Design review: an antibody Fv against a Desulfosporosinus stage 0 sporulation protein A homolog

Target sequence, possibly a single domain of the protein: MNLIRVLLADDHSVLRKGLKILLDREEDIEVVGEAANGNEACRLAQVLQPDILVLDLSMPELNGFECAKKLKRDLPDMRIVILIRLAKNKNI

Starting design: VH: QVQLQESGPGLVKPSQTLSLTCTVSGGSIGSSRADWSWIRQPPGKGLEWIGVIFHGGNTIYSPSLKSRVSISWDTSKNQFSLKLSSVTPADTAVYYCARRSLDTVIIGFAYWGQGTMVTVSS VL: QSALTQPPSVSGTPGQSVTISCAGANNDIGIISYISWYQQLPGTAPKLMIYKASYRPSGIPDRFSGSKSGNTASLTISGLQAEDEADYYCASKDVISRWVFGTGTKLTVL

Folding the sequences together gives this model.
């Protein structure tokens, strides 16, 4: 069973922390890095070479689309999951 | 079985560069499903992580040592190495190499070398 | 930075349970969630006992257990045996995969 290595890229620290808590519950998932802007996300992805990048395209300081394009060229086997913010939670 | 063995000089003079090599057997250092660390332990004291080298040759270092440390590898010899520059007696320690397995769910250092004592003294 | 603080020593008698704590400096989820525990017998390399706060690698007896609560992880050794006398370290990694070891705990079996 392979460890699934995940990089989280989102500039909202509370949301990023909450997502990490959910992922940390999974035995086979390691969050290997966290980034709050696109430059940091690109740098960490190239150094850490995660299996999955969870990417919030709404990060304000850097174009997340340009980061994603560069990483698809440089790390073609890495999967990119786009994080879409849903501002609701009424059911459990 | 993956085995790790540290080698290098046991005595280094202050201001010189400490240089150690870890030889790996029973597995490939170039595997994308492992990473390789150096960890040290001064006599009678605790463990200190120094840094890691990942597949592809990328490195991350402890902030306290980053300015003086370099980790590299030679995949043709199945070895990875530590260089620590400008050493002082405070760098006297047992130096371990260690492996994390990324082809298991274990998050931690499952494989260790036996350690090699390095003394920094004039 | 000693981001992971352990008591310097603990003791117990054979058959008892002992607990060793490992406390992070703040509520950093990455630090506590990824705690691993190591046993170091005199003159030997550390041995991995627990990973991800509570999981045992194959071959580790179930009398070694790990838990977490808040910013603290704990290693509990039940049915204490003389051979458990060793130094114990927790370790974890930060948000960019830099590892840190705890301050270490000497376990004495009386």

The site on this sporulation protein A homolog took in the N-terminal residues M1 to R5, a helix carrying K20 and D24, an acidic loop leading into the stretch from I29 to E34, and a helical patch of L44, V47 and L48 followed by D51. The starting heavy chain lay against the target's N-terminus and V47 and L48, the light chain ran from target D24 to E34 and reached L44, and both chains met target E30.

Binder residues are marked heavy or light, and all others belong to the target. Numbering is sequential along each chain and follows no antibody scheme. All structures and outcomes were computed predictions of the interface, and none was checked by experiment. Each variant was made from the best design so far, called the working design, and compared with it.

1. The first variant was heavy R100->L / light N27->M. Heavy R100, in CDR-H3, had formed a salt bridge with target E30 while lying near the like charge of R5, and light N27, in CDR-L1, had no stable contact. Predicted binding was greatly reduced, and the starting design was kept. The variant could not be placed reliably on the target, so its contacts were unknown. Loss of the salt bridge was a plausible contributor, but the effects of the two swaps could not be separated.

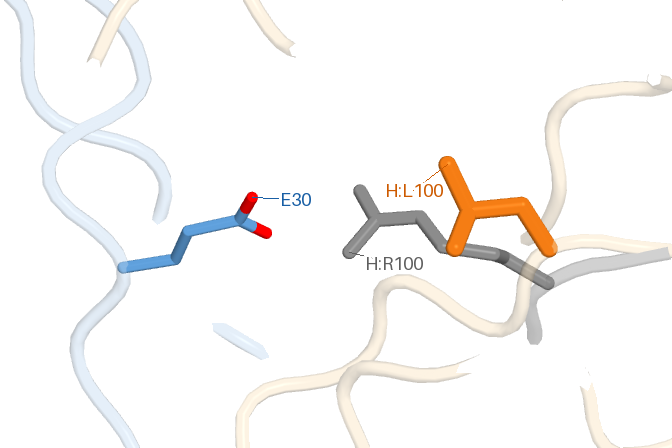
Heavy R100->L is laid onto the earlier design's pose near target E30, with the old side chain gray, the new one orange and the target residue blue. Here and below, any dashes link polar atoms that lie close in one sampled model; the text follows the consensus of the predictions, so the two can differ.

2. Light S97->G removed a CDR-L3 side chain that had hydrogen-bonded to the backbone of target V32. The swap was predicted to be damaging and was dropped. Glycine only grazed V32, although heavy F54 gained contact with target V47 and light Y34 with V31. These gains apparently did not make up for the lost hydrogen bond, and glycine may also have loosened the loop.

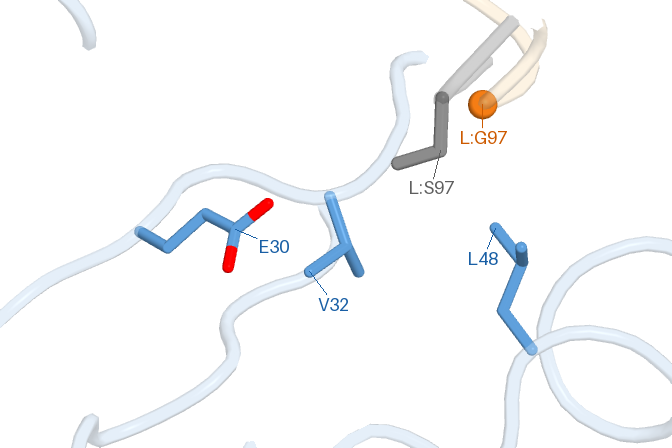
Light S97->G is shown with target E30, V32 and L48.

3. In heavy L102->G / light I29->P, the CDR-H3 leucine had rested against target R5 and shared a main-chain hydrogen bond with L3, while the CDR-L1 isoleucine had no lasting contact. Predicted binding was unchanged, and neither swap was kept. Heavy G102 made only slight contact with L3, and light P29 stayed clear of the target. The contacts did not explain why these losses cost so little.

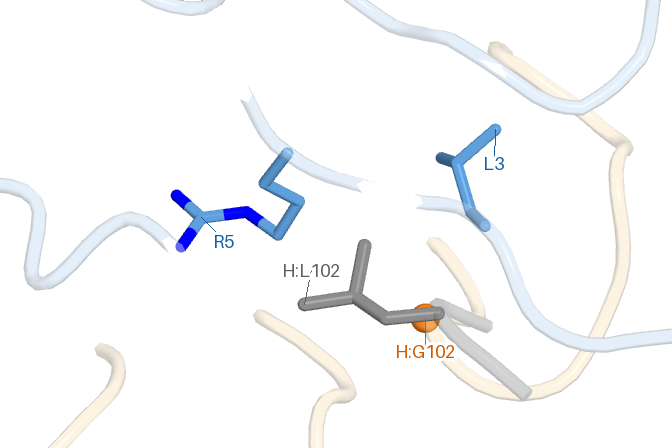
Heavy L102->G is shown beside target L3 and R5.

4. Heavy I106->L / light Y55->M altered a CDR-H3 residue that had brushed target L3 and a CDR-L2 ring that had lain against E27. The pair was predicted to be tolerated, without displacing the working design. Neither new residue held a contact, light Y51 lost its hydrogen bond to E27, and light S33 no longer pressed against D24. The tyrosine contacts with E27 therefore seemed to contribute little.

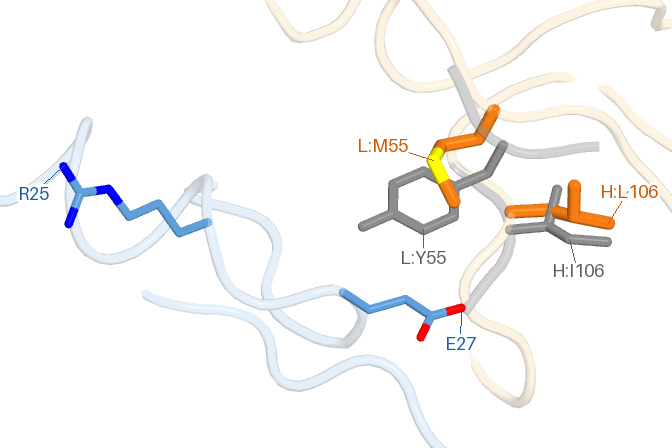
Light Y55->M and heavy I106->L appear with target R25 and E27.

5. Heavy I60->L / light V95->S changed a CDR-H2 residue that had leaned on target V47 and a CDR-L3 residue that had met E34 through both close packing and a main-chain hydrogen bond. Predicted binding was improved, and this variant became the working design. Heavy L60 still touched V47, while light S95 kept the hydrogen bond but lost the packing. A small polar residue may suit the acidic E34 better than valine, though no new contact explained the gain and neither swap was tested alone.

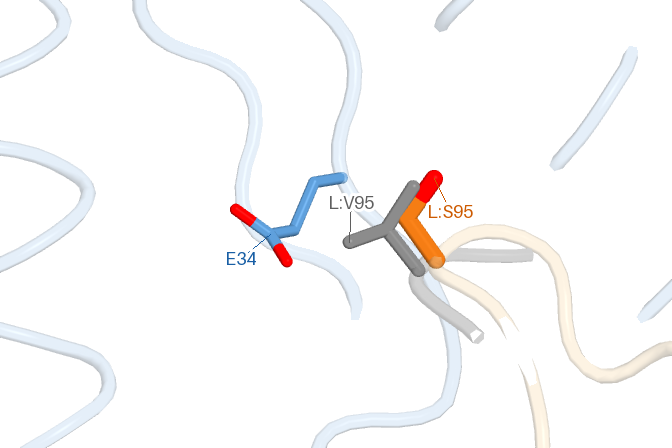
Light V95->S is shown next to target E34.

6. The next variant was heavy R33->Q / heavy T104->W. The CDR-H1 arginine had made a salt bridge with target D51 and a hydrogen bond to the L3 backbone, whereas the CDR-H3 threonine by now only skimmed M1, N2 and L3. This combination was predicted to be severely damaging and was discarded. Heavy Q33 just reached N2, and heavy W104 just reached M1. Heavy L102 and heavy V105 gained contact with L3, the former leaving R5. Losing both arginine interactions was a likely cause, possibly compounded by the bulk of tryptophan.

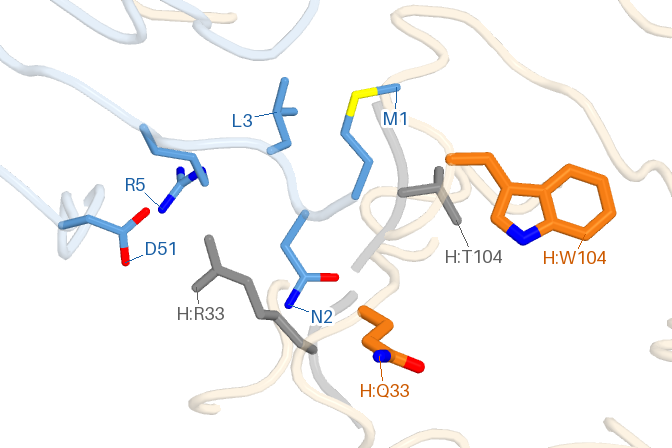
Heavy R33->Q / heavy T104->W is shown among target M1, N2, L3, R5 and D51.

7. Heavy R100->S / heavy I107->V shortened two CDR-H3 side chains, the arginine paired with target E30 and the isoleucine set against L3 and E30. Predicted binding was reduced, so the working design stood. Valine kept both contacts, but serine held none. Heavy T104 gained a main-chain bond to L3, while heavy L60 left V47, light K52 lost its packing against D24, and light K93 lost its bond to V31. The missing salt bridge seemed the likelier cause, although this pair could not establish that.

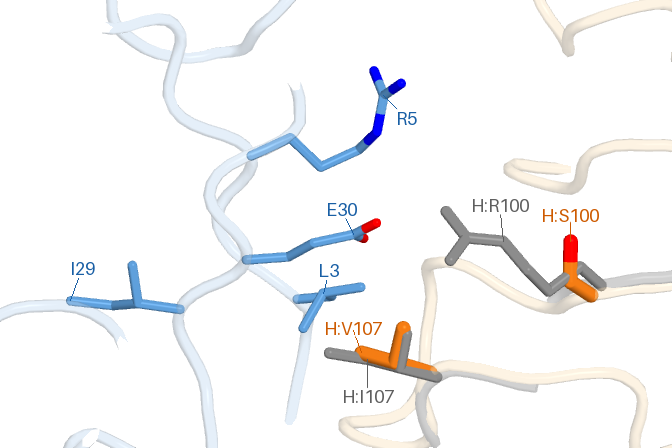
Heavy R100->S / heavy I107->V appears with target L3, R5, I29 and E30.

8. Two isoleucines were replaced in heavy I107->F / light I96->L. The first had touched target L3 and E30, and the second, in CDR-L3, had touched L44. The swaps were predicted to be damaging and were not carried forward. Heavy F107 kept E30 but lost L3, light L96 stayed on L44, and light K52 no longer sat snugly against D24. As both positions remained hydrophobic, a poorer match of shape at either could have been responsible.

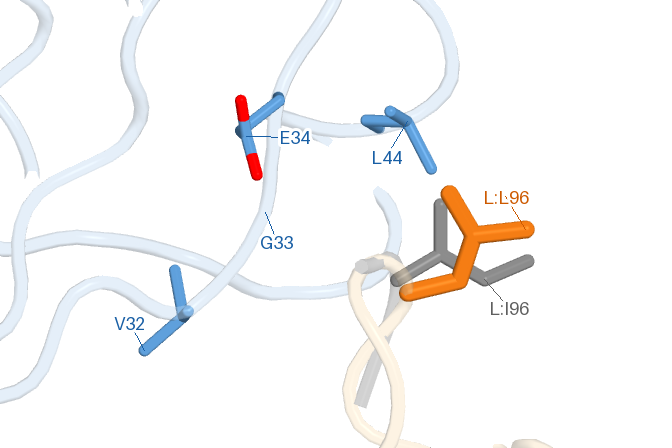
Light I96->L is shown with target V32, G33, E34 and L44.

9. Heavy L60->Q put a polar amide in place of the leucine resting on target V47. This left predicted binding unchanged, and leucine was retained. Glutamine also lay against V47, presumably through its methylene groups, which suggested that the position did not need a fully hydrophobic side chain.

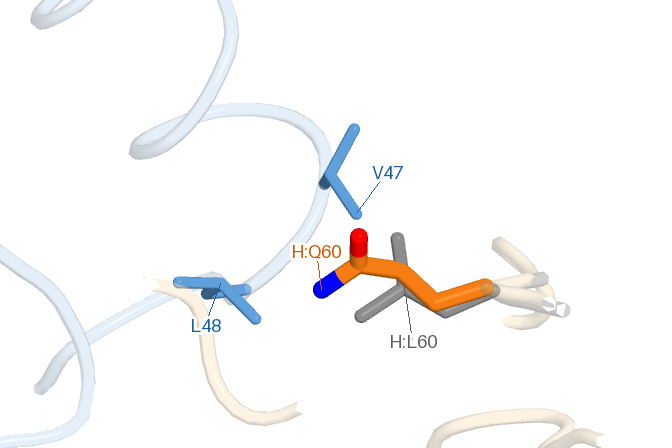
Heavy L60->Q is shown beside target V47 and L48.

10. Heavy R33->Y / light S33->M replaced the arginine that had engaged target D51 and the L3 backbone, along with a CDR-L1 serine lying against D24. Predicted binding was reduced, and the variant was set aside. Heavy Y33 only brushed N2, whereas light M33 spread across K20, I21 and D24. The broader contact with this helix apparently could not offset the loss of the arginine's polar interactions, though the effect of methionine alone was unknown.

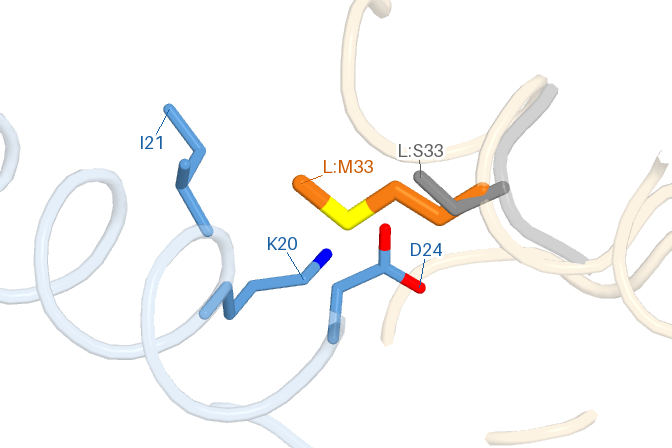
Light S33->M appears with target K20, I21 and D24.

11. Heavy H55->N changed a CDR-H2 residue in glancing contact with target Q49. The swap was predicted to be tolerated but was not adopted. Asparagine met Q49 just as lightly, as might be expected when one polar residue replaces another at the rim of an interface.

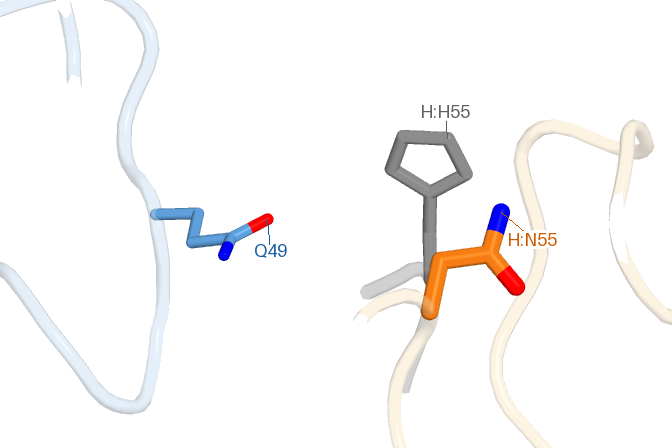
Heavy H55->N is shown near target Q49.

12. In heavy L60->T / heavy T104->A, the leucine had sat against target V47 and the threonine had skimmed M1, N2 and L3. With predicted binding unchanged, the working design stayed. Heavy T60 scarcely reached V47, heavy A104 grazed M1 and L3, and light S95 gained contact with E34. Neither replaced side chain appeared to bear much of the interface.

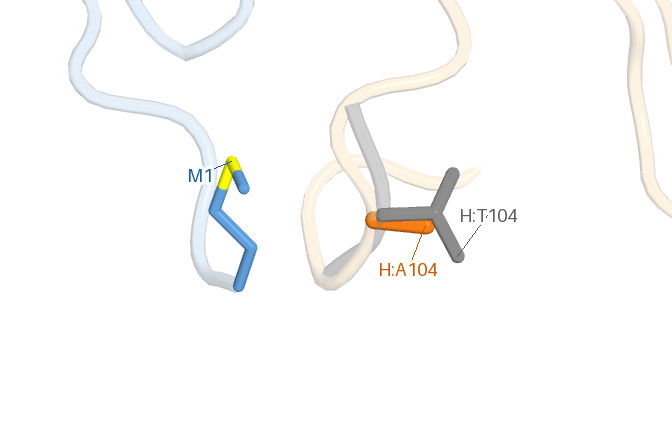
Heavy T104->A is shown next to target M1.

13. Heavy R100->A, made alone, cut back the arginine that had bridged to target E30 close to R5. Predicted binding was reduced, and arginine was kept. Alanine had no stable contact, heavy L60 came away from V47, and light K93 lost its bond to the V31 backbone. Together with variants 1 and 7, this suggested that the salt bridge outweighed any repulsion from R5 and perhaps helped hold other contacts in place.

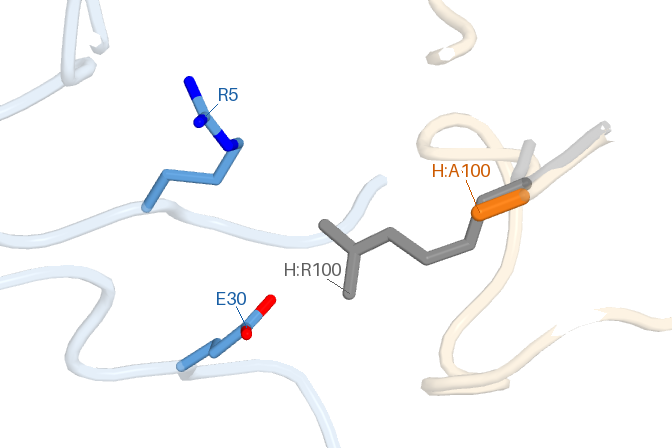
Heavy R100->A appears with target R5 and E30.

14. Light K93->H replaced a CDR-L3 lysine that had lain against target E30, formed a salt bridge with it and hydrogen-bonded to the V31 backbone. The swap was predicted to be advantageous and entered the working design. Histidine made a hydrogen bond to E30 instead. Main-chain bonds appeared between heavy T104 and target L3 and between light S97 and target V32, and light S95 settled against E34. With heavy R100 already offering E30 a positive charge, the shorter side chain may have let the backbones fit together more closely.

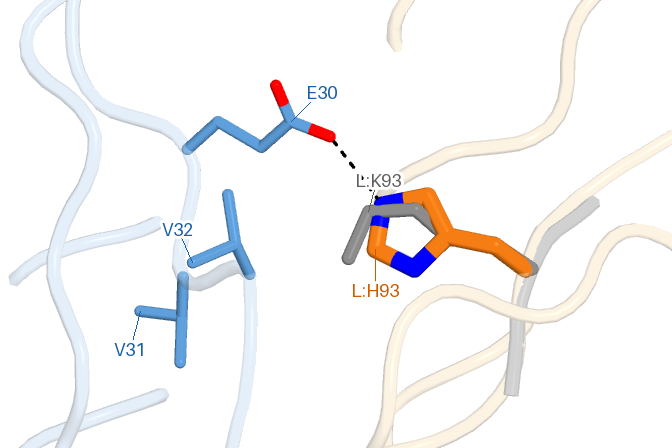
Light K93->H is shown with target E30, V31 and V32.

15. Light I31->Y placed an aromatic ring at a CDR-L1 position that had no regular contact with the target. Predicted binding was unchanged, and isoleucine stayed. Tyrosine lay against target K20 and E34 and hydrogen-bonded to the latter, while light K52 gained a bond to the E27 backbone. However, light S33 lost its hold on D24 and light Y51 its bond to E27, so the gains and losses probably cancelled.

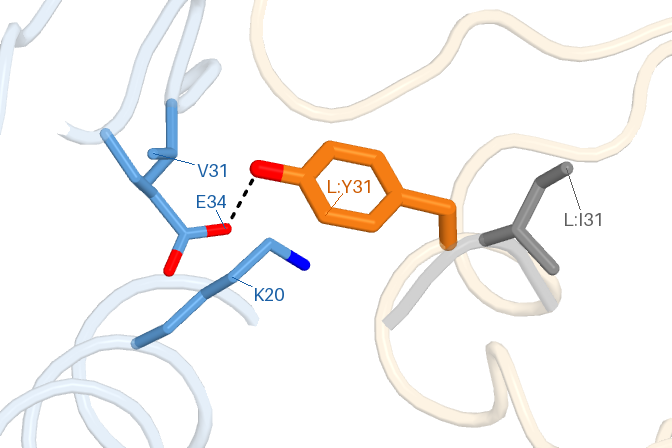
Light I31->Y is shown among target K20, V31 and E34.

16. Heavy F54->Y added a hydroxyl to the CDR-H2 ring that had covered target V47 and L48. The change was predicted to be tolerated, and the working design kept phenylalanine. Tyrosine held L48 but not V47, which suggested that an aromatic contact with L48 was sufficient here.

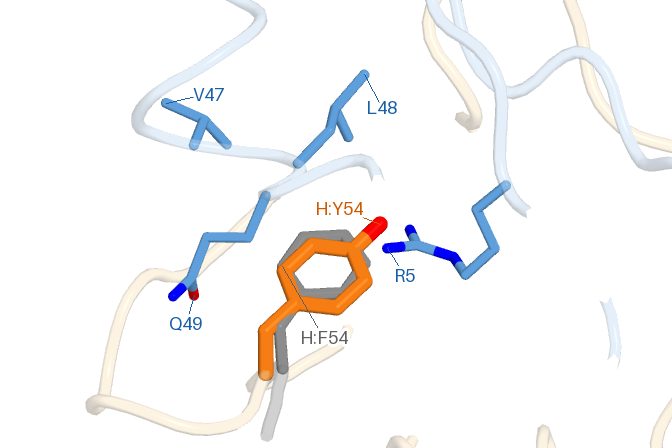
Heavy F54->Y appears with target R5, V47, L48 and Q49.

17. Heavy F54->Y / light I96->N altered both the ring over target V47 and L48 and the isoleucine against L44. Predicted binding was reduced, and neither swap was taken up. Heavy Y54 again held L48 and light H93 gained packing against E30, but light N96 only grazed V32, E34, L44 and L48. Since the tyrosine alone had been tolerated, asparagine was the likely cause, its small polar amide being a poor partner for L44.

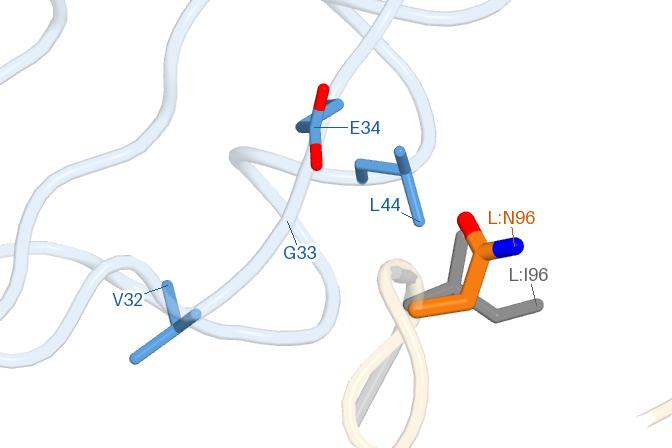
Light I96->N is shown with target V32, G33, E34 and L44.

The best design overall was variant 14, which carried heavy I60->L / light K93->H / light V95->S. Its predicted binding was improved over the start, and its interface was modelled with confidence.

Final design: VH: QVQLQESGPGLVKPSQTLSLTCTVSGGSIGSSRADWSWIRQPPGKGLEWIGVIFHGGNTLYSPSLKSRVSISWDTSKNQFSLKLSSVTPADTAVYYCARRSLDTVIIGFAYWGQGTMVTVSS VL: QSALTQPPSVSGTPGQSVTISCAGANNDIGIISYISWYQQLPGTAPKLMIYKASYRPSGIPDRFSGSKSGNTASLTISGLQAEDEADYYCASHDSISRWVFGTGTKLTVL

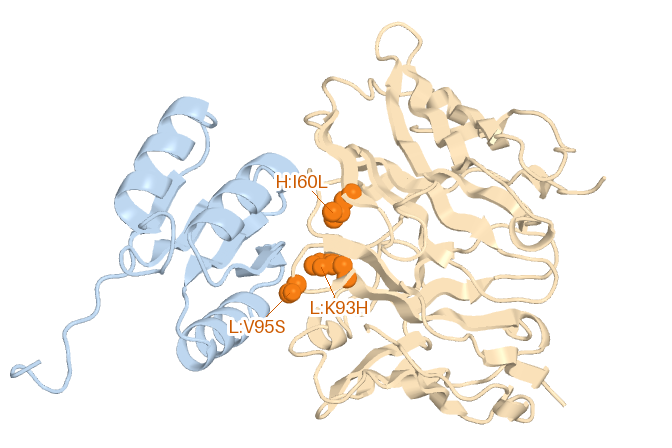
The whole final complex is shown with the target pale blue, the binder pale orange and the side chains that differ from the start as orange spheres.

For this target, the predictions favored arginine at heavy 100, facing E30, and probably at heavy 33, facing D51 and the L3 backbone, although the latter was only changed in paired swaps. In CDR-L3 they favored histidine over lysine at light 93 beside E30, serine at light 97 for the V32 backbone, and a hydrophobic isoleucine at light 96 on L44. Light S95 and heavy L60 were favored as a pair. An aliphatic residue at heavy 107 preserved contact with both L3 and E30, and either phenylalanine or tyrosine at heavy 54 served for L48. Light Y34 and light K52 supplied hydrogen bonds from D24 to V31 but were never varied.

Heavy 55, 60, 102 and 106 and light 29, 31 and 55 accepted substitutions, as did heavy 104 with alanine, and added contact did not by itself improve predicted binding. The changes the predictions argued against were removing either arginine, placing glycine at light 97 or asparagine at light 96, and combining phenylalanine at heavy 107 with leucine at light 96.